# Tuning a nanobody against an IS110 family transposase

The target is an IS110 family transposase from Hyphomicrobiales, possibly just one domain of it.

Target sequence: MPRTSPSRLARDLTPVHSHAAAVDIGATMHVAAVSPRCDPEPVRTFGTFTGDLQRLADWFEPCRVATVALEATGVSWIPLYEVLTQRGFAVS

Starting nanobody, numbered sequentially along the chain: EVQLVESGGGLVQAGGSLRLFCAASGFTFEDYVIAWLRQAPGKRREWVALITSGGRTLYADSVKDRFTISRDNAKNTVSLQMNSLKPEDTAIYFCARHANGEYDLWGQGTQVTVSS

The two are predicted to dock like this:
């Protein structure tokens, strides 16, 4: 099978533990996931403007998120990385 | 009136398949993220899958490789193909519209029962 990976489009956003979160980075929106133990609606989408990214981070705080895995192609991840690191999250 | 209506639920034997549909009226699906969630008796509601306005799909680990979400923007519908069903998939299935960090419109739900 080719090494171009359609499977990256079916990415698993389920966090491996309660203090982990994951974000699927898009050019126009991000899909973010926290542990279902933190929020009964653990998968949400946010826009890409600074206010949207701050709201994403605001959501992660009461969920006691410590680490965030970003999944992206290109450079669309950079503004979110900056917001999350400024807010004290460990981003990988 | 703005609403979502689920259909396609029913009783199916383990290993079987069902296809759920979510139809929108009063708004255009094309601009929204649509998700499926489910609630089993005595359990908290859990997220199952979503499809973005751009057509990207994401799945809960428990249904990955068995369920497929798709959208038909011309018909204003989203469907959930559910294969290899297990008794653990028994739940009321809801479609929901997501925008701006919130699920702001919900259907009434359709029952899926998987017998062993």
């Amino acid at each position: 099978m080719p090494r171009t990976s359609p499977s990256r489009l079916a990415r698993d956003l389920t966090p491996v533990h309660s203090h982990a979160a994951a974000v699927d980075i898009g050019a126009t929106m991000h899909v973010a996931a926290v542990s279902p133990r933190c929020d009964p609606e653990p998968v949400r989408t946010f826009g890409t403007f600074t206010g949207d990214l701050q709201r994403l981070a605001d959501w992660f705080e009461p969920c006691r998120v410590a680490t965030v895995a970003l999944e992206a192609t290109g450079v669309s991840w950079i503004p979110l990385y900056e917001v999350l690191t400024q807010r004290g999250f460990a981003v990988s | 009136e703005v609403q979502l209506v689920e259909s396609g639920g029913g009783l199916v034997q383990a290993g079987g398949s069902l296809r759920l549909f979510c139809a929108a009226s009063g708004f255009t699906f094309e601009d929204y993220v649509i998700a499926w969630l489910r609630q089993a008796p005595g359990k908290r509601r859990e997220w199952v899958a979503l499809i973005t306005s751009g057509g990207r799909t994401l799945y809960a680990d428990s249904v990955k490789d068995r369920f497929t979400i798709s959208r038909d923007n011309a018909k204003n519908t989203v469907s959930l193909q559910m294969n290899s069903l297990k008794p653990e998939d028994t739940a009321i299935y809801f479609c929901a519209r997501h925008a701006n960090g919130e699920y702001d419109l919900w259907g009434q739900g359709t029952q899926v029962t998987v017998s062993s």

None of these binders was made or tested, so all structures and binding effects are predictions.

## 1. Val33Ile

Problem: What happens when Val33, in the binder's CDR1, gains one carbon?

Solution: Val33Ile is expected to reduce affinity sharply. Valine rests against the target's Met29 and Thr45, whereas the isoleucine mutant has no reliably modelled binding position. The two side chains are chemically similar, which suggests a shortage of room. Valine stays.

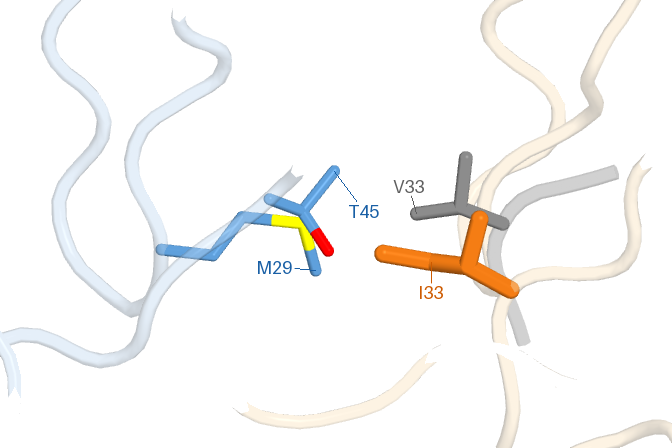
Val33Ile beside the target's Met29 and Thr45, with the old side chain gray, the new one orange and target residues blue. Only one of the repeated predictions is pictured each time, with dashes for its possible hydrogen bonds; the text counts only contacts that most of the models share.

## 2. His98Asp

Problem: How does an aspartate fare in place of His98 in CDR3?

Solution: His98Asp comes out ahead in the prediction. Histidine lies against the target's Arg44 and Thr45 and hydrogen bonds to both the backbone and side chain of Thr45. Aspartate gives up the packing in this model but keeps both bonds. Meanwhile, the binder's Asn100 gains hydrogen bonds to the target's Asp52 and Gly47 backbone, so the smaller residue may let the loop settle better. This becomes the best design so far.

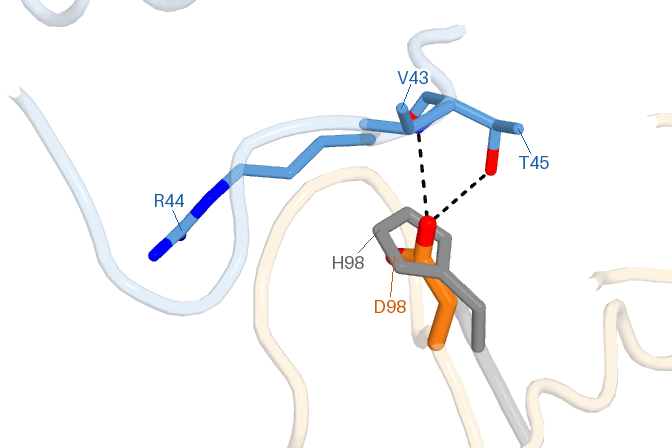
His98Asp with the target's Val43, Arg44 and Thr45.

## 3. Val33Tyr

Problem: With Asp98 in place, what does an aromatic ring do at binder position 33?

Solution: Predicted binding is much weaker with Val33Tyr. Valine's contacts with the target's Met29 and Thr45 give way to a complex that cannot be modelled with confidence. Like isoleucine, tyrosine probably needs more space than this spot offers, and it is dropped.

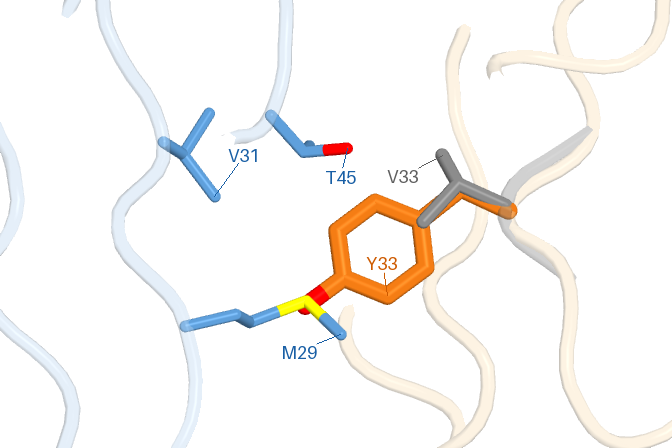
Val33Tyr laid onto the earlier design's pose, near the target's Met29, Val31 and Thr45.

## 4. Gly101Phe

Problem: What is the effect of replacing CDR3's Gly101 with phenylalanine?

Solution: Gly101Phe is predicted to be strongly deleterious. Glycine uses its backbone to hydrogen bond with the target's Arg44 and with the backbone of Thr45, a strand residue. The mutant finds no convincing fit. Backbone pairing requires a close approach, which a bulky ring could obstruct. Glycine is retained.

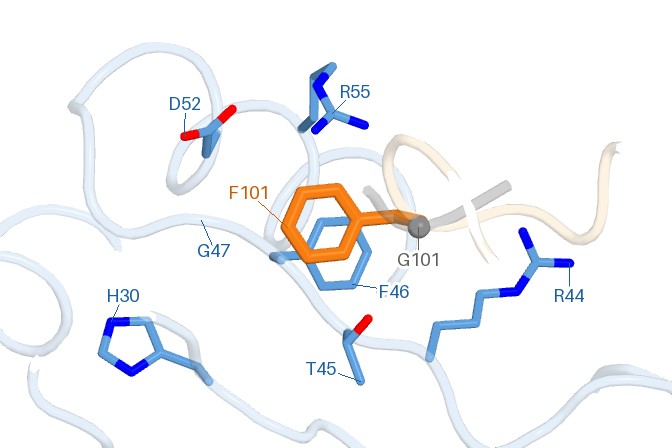
Gly101Phe superimposed on the earlier design's pose, among the target's Arg44, Thr45, Phe46 and Arg55.

## 5. Gly101Ala

Problem: And if binder position 101 carries only a methyl group?

Solution: Predicted affinity is far lower for Gly101Ala too, so it is set aside. The model no longer places the binder with any certainty, leaving glycine's bonds to the target's Arg44 and Thr45 in doubt. Perhaps even a methyl is too large, or the loop needs backbone angles that only glycine adopts easily.

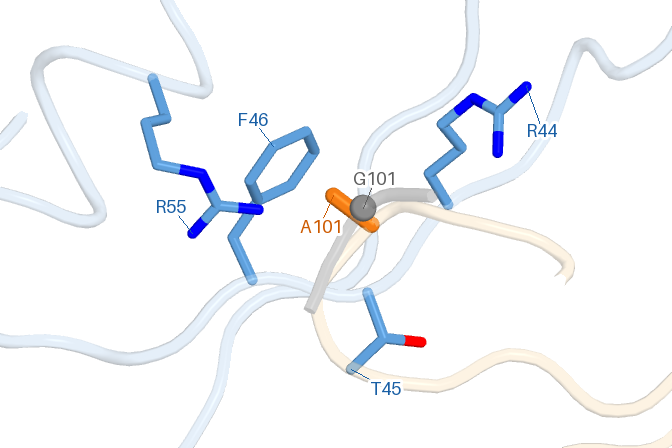
Gly101Ala next to the target's Arg44, Thr45, Phe46 and Arg55.

## 6. Tyr59Phe + Gly101Thr

Problem: What follows from removing the hydroxyl of Tyr59 in CDR2 while putting threonine at 101?

Solution: Tyr59Phe + Gly101Thr falls far behind in the prediction. The binder's Tyr59 has no consistent target contact, Gly101 bonds to the target's Arg44 and Thr45, and the double mutant yields no dependable complex. Losing glycine is the likelier cause, given the previous two mutants, although Tyr59Phe is not tried alone. Neither change is kept.

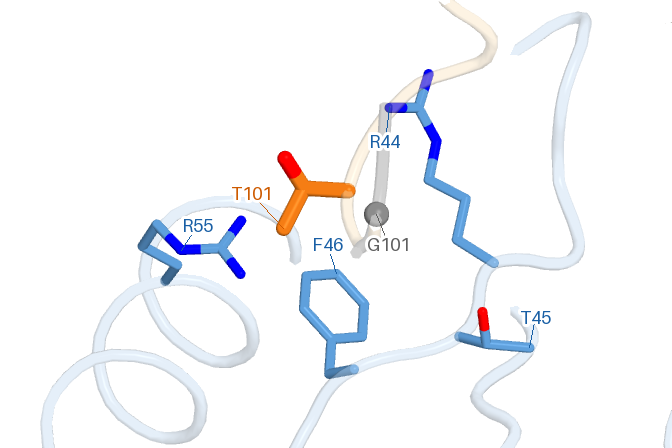
Gly101Thr overlaid on the earlier design's pose, with the target's Arg44, Thr45, Phe46 and Arg55.

## 7. Ser53Asn

Problem: Does it matter whether CDR2 has serine or asparagine at position 53?

Solution: Ser53Asn is predicted to be neutral. Serine only grazes the target's Met29, and asparagine does the same. The position seems peripheral enough for either small polar residue, and the best design so far keeps its serine.

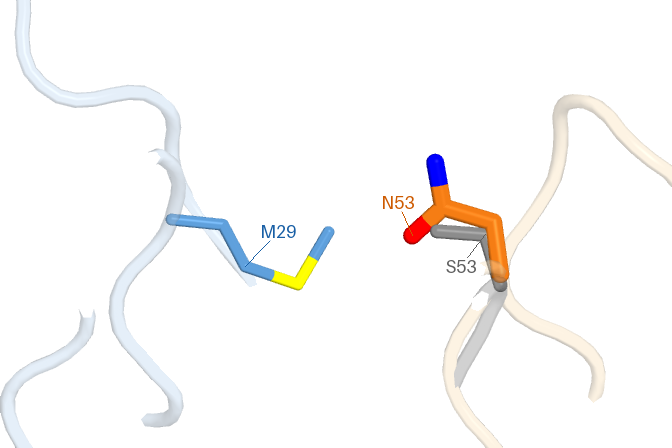
Ser53Asn alongside the target's Met29.

## 8. Val33Ala + Ala99Ser

Problem: How does the binder respond to alanine at 33 in CDR1 together with serine at 99 in CDR3?

Solution: Val33Ala + Ala99Ser is expected to enhance affinity greatly. Alanine still touches the target's Thr45 but loses valine's contact with Met29, and position 99 makes no lasting target contact before or after. The contacts alone do not explain the gain. Relief of crowding would fit the isoleucine and tyrosine results, but serine could also be shaping CDR3, so neither change can take the credit. Both carry forward.

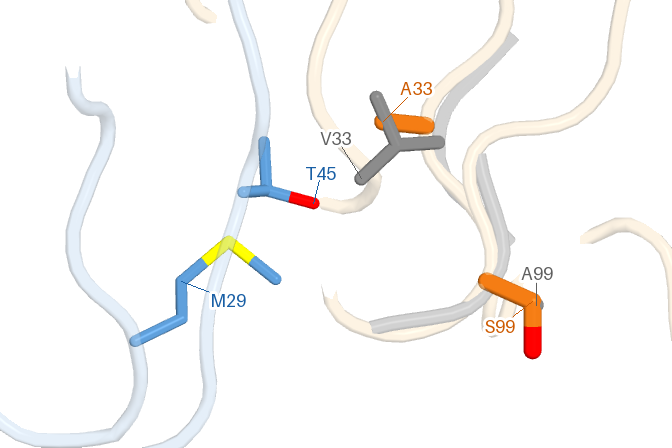
Val33Ala + Ala99Ser, shown with the target's Met29 and Thr45.

## 9. Tyr103Phe

Problem: What happens when Tyr103 in CDR3 loses its hydroxyl?

Solution: Predicted binding is far weaker with Tyr103Phe. Tyrosine leans on the target's Glu41 and hydrogen bonds to the backbone of Val43, while the phenylalanine mutant cannot be positioned reliably. Since the ring remains, the hydroxyl's hydrogen bond is probably an important anchor. Tyrosine stays.

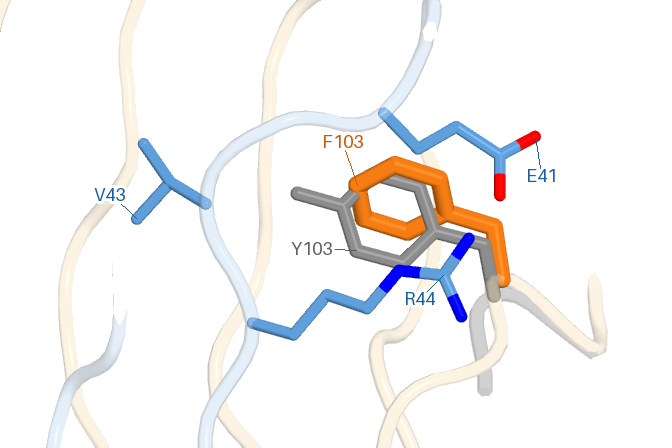
Tyr103Phe placed on the earlier design's pose, beside the target's Glu41, Val43 and Arg44.

## 10. Gly101Lys

Problem: How does a flexible, charged side chain fare at binder position 101?

Solution: Gly101Lys is expected to reduce affinity steeply and is discarded. In place of glycine's backbone bonds to the target's Arg44 and Thr45, there is again no trustworthy bound arrangement. The target's nearby arginines might repel lysine, but the uncharged replacements fare badly too, so the simpler inference is that any side chain gets in the way.

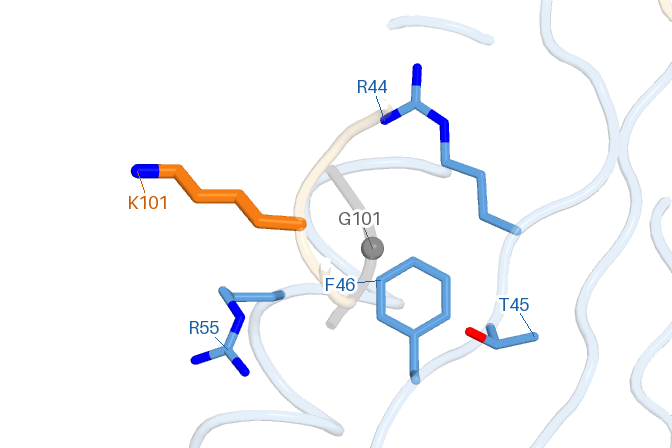
Gly101Lys near the target's Arg44, Thr45, Phe46 and Arg55.

## 11. Asn100Glu

Problem: What does a negative charge do in place of CDR3's Asn100?

Solution: With Asn100Glu, predicted affinity is much lower. Asparagine hydrogen bonds to the target's Gly47 backbone and to the helix residues Asp52 and Arg55, and its own backbone also bonds to Arg55. Glutamate keeps the Gly47 bond and forms a salt bridge with Arg55, but loses the backbone bond to Arg55 and puts its charge close to Asp52. A neutral amide, which both donates and accepts hydrogen bonds, appears better suited to these oppositely charged partners. Asparagine remains.

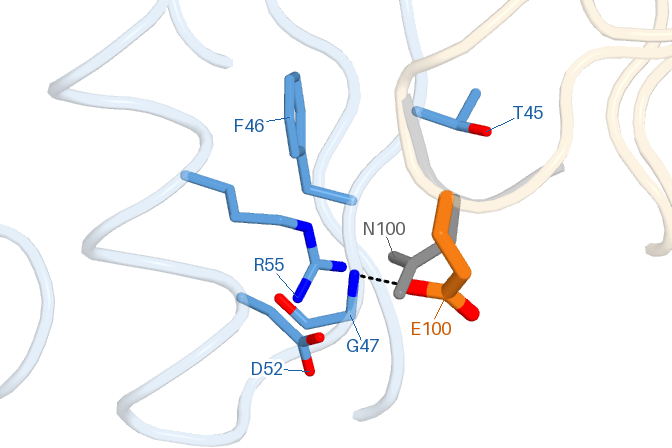
Asn100Glu with the target's Gly47, Asp52 and Arg55.

## 12. Leu58Tyr

Problem: What is the effect of exchanging Leu58 in CDR2 for tyrosine?

Solution: Leu58Tyr is predicted to be beneficial. In the best design so far, leucine contacts only the target's Val31. Tyrosine spreads across Leu13, Asp24 and Val31 and hydrogen bonds to Asp24, while the binder's Arg56 loses some packing against that aspartate. A ring with a polar tip plausibly suits this partly greasy, partly acidic patch. The change is adopted.

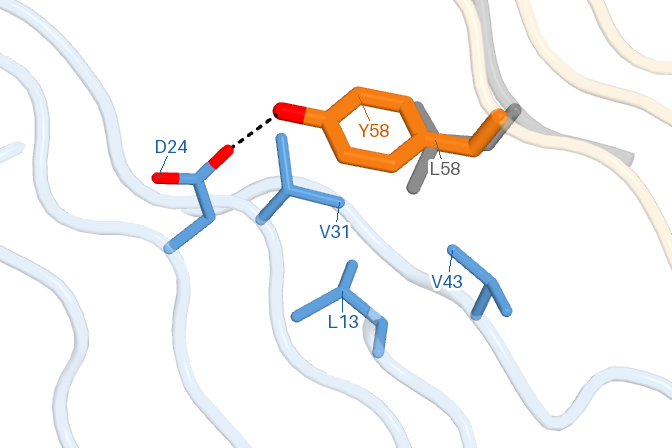
Leu58Tyr among the target's Leu13, Asp24, Val31 and Val43.

## 13. Leu50Val + Asn100Asp

Problem: What comes of shortening Leu50 in CDR2 to valine while turning Asn100 into aspartate?

Solution: Leu50Val + Asn100Asp comes out far behind in the prediction. Before the changes, Leu50 sits against the target's Thr45, and Asn100 bonds to Gly47, Asp52 and Arg55. Afterwards, the model cannot settle on a binding mode. Aspartate may be repelled by Asp52, as glutamate seems to be, and valine may fall short of Thr45, but their effects cannot be separated. Both are dropped.

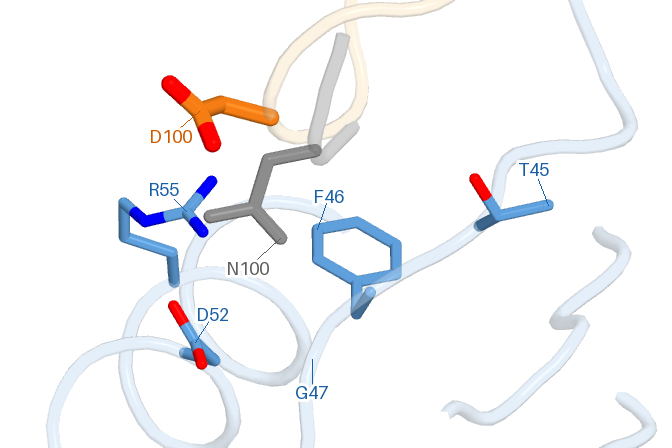
Asn100Asp laid onto the earlier design's pose, facing the target's Gly47, Asp52 and Arg55.

## 14. Arg56Asn + Asp98Gln

Problem: What if two charged residues, Arg56 in CDR2 and Asp98 in CDR3, become neutral amides?

Solution: Predicted binding is much weaker for Arg56Asn + Asp98Gln. Arginine's salt bridge to the target's Asp24 disappears, and asparagine merely brushes Ser7 and Arg11. Glutamine lies against the target's Arg44 and Thr45, as Asp98 now does, but lacks both hydrogen bonds to Thr45. The binder's Asn100 also loses its backbone bond to Arg55.

New contacts form between the binder's Arg44 and the target's Pro40, and between the binder's Tyr59 and the target's Ala10, but apparently do not compensate. Either change could be responsible, and neither is kept.

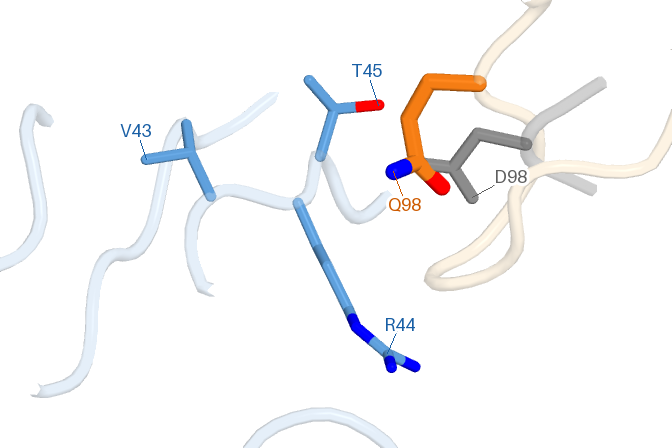
Asp98Gln by the target's Val43, Arg44 and Thr45.

## 15. Leu50Lys

Problem: How does lysine perform at binder position 50?

Solution: Leu50Lys is predicted to be highly deleterious. Leucine's packing against the target's Thr45 is traded for a hydrogen bond to the Val43 backbone. The binder's Tyr103 loses its own bond to that backbone, and the salt bridge from the binder's Arg45 to the target's Glu41 goes too. An unfavorable pairing of the binder's Asp61 with the target's Asp12 also disappears, but lysine seems to disrupt more than it adds. Leucine stays.

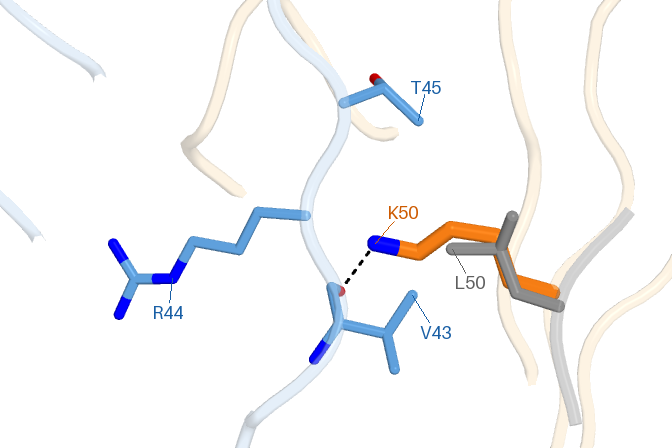
Leu50Lys close to the target's Val43, Arg44 and Thr45.

## 16. Tyr58Lys

Problem: What happens when lysine replaces the binder's Tyr58?

Solution: Tyr58Lys leaves predicted affinity about the same. Lysine still lies along the target's Asp24 and Val31, loses Leu13, and replaces the hydrogen bond to Asp24 with a salt bridge. The binder's Arg56 gains bonds to the backbones of the target's Asp24 and Met29, and the binder's Asp61 no longer sits close to the target's Asp12. Gains and losses appear to balance, so tyrosine is retained.

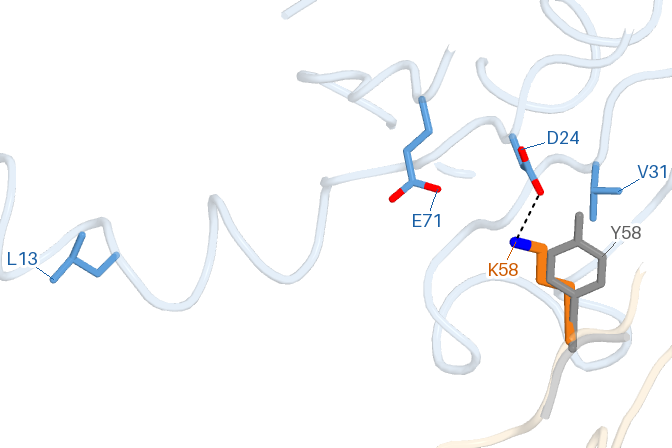
Tyr58Lys with the target's Leu13, Asp24, Val31 and Glu71.

## What the predictions favor

The best design overall is mutant 12, which carries Val33Ala + Leu58Tyr + His98Asp + Ala99Ser. Its interface is modelled confidently, and its predicted binding is far stronger than that of the starting nanobody.

Final sequence: EVQLVESGGGLVQAGGSLRLFCAASGFTFEDYAIAWLRQAPGKRREWVALITSGGRTYYADSVKDRFTISRDNAKNTVSLQMNSLKPEDTAIYFCARDSNGEYDLWGQGTQVTVSS

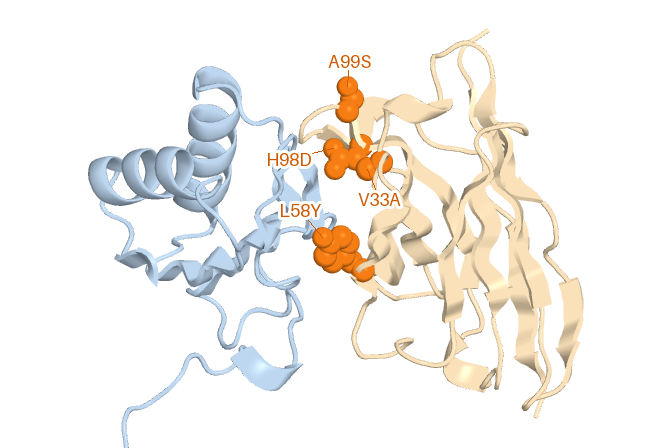
The final complex, with the target pale blue, the binder pale orange and side chains that differ from the start as orange spheres.

The predictions favor a CDR3 that hydrogen bonds closely along the target's Val43 to Thr45 strand. That means a short aspartate at binder position 98, glycine at 101, and tyrosine with its hydroxyl at 103. At 100, neutral asparagine links the target's Gly47, Asp52 and Arg55. Around the target's Thr45, the preferred residues are leucine at 50 and something small at 33, with alanine assessed only alongside Ser99.

The patch around the target's Asp24 and Val31 suits a long side chain with a polar end at binder position 58, either tyrosine or lysine, with Arg56 pairing with Asp24. Framework residues complete the modelled interface, though none is varied here: the binder's Arg45 and Trp106 meet Glu41, Trp47 covers Pro42 and Val43, Asp61 bonds to Thr14, and Lys64 pairs with Asp12.

The predictions argue against anything larger than valine at 33, lysine at 50, a negative charge at 100, any side chain at 101, removing the hydroxyl at 103, and giving up Arg56 and Asp98 together.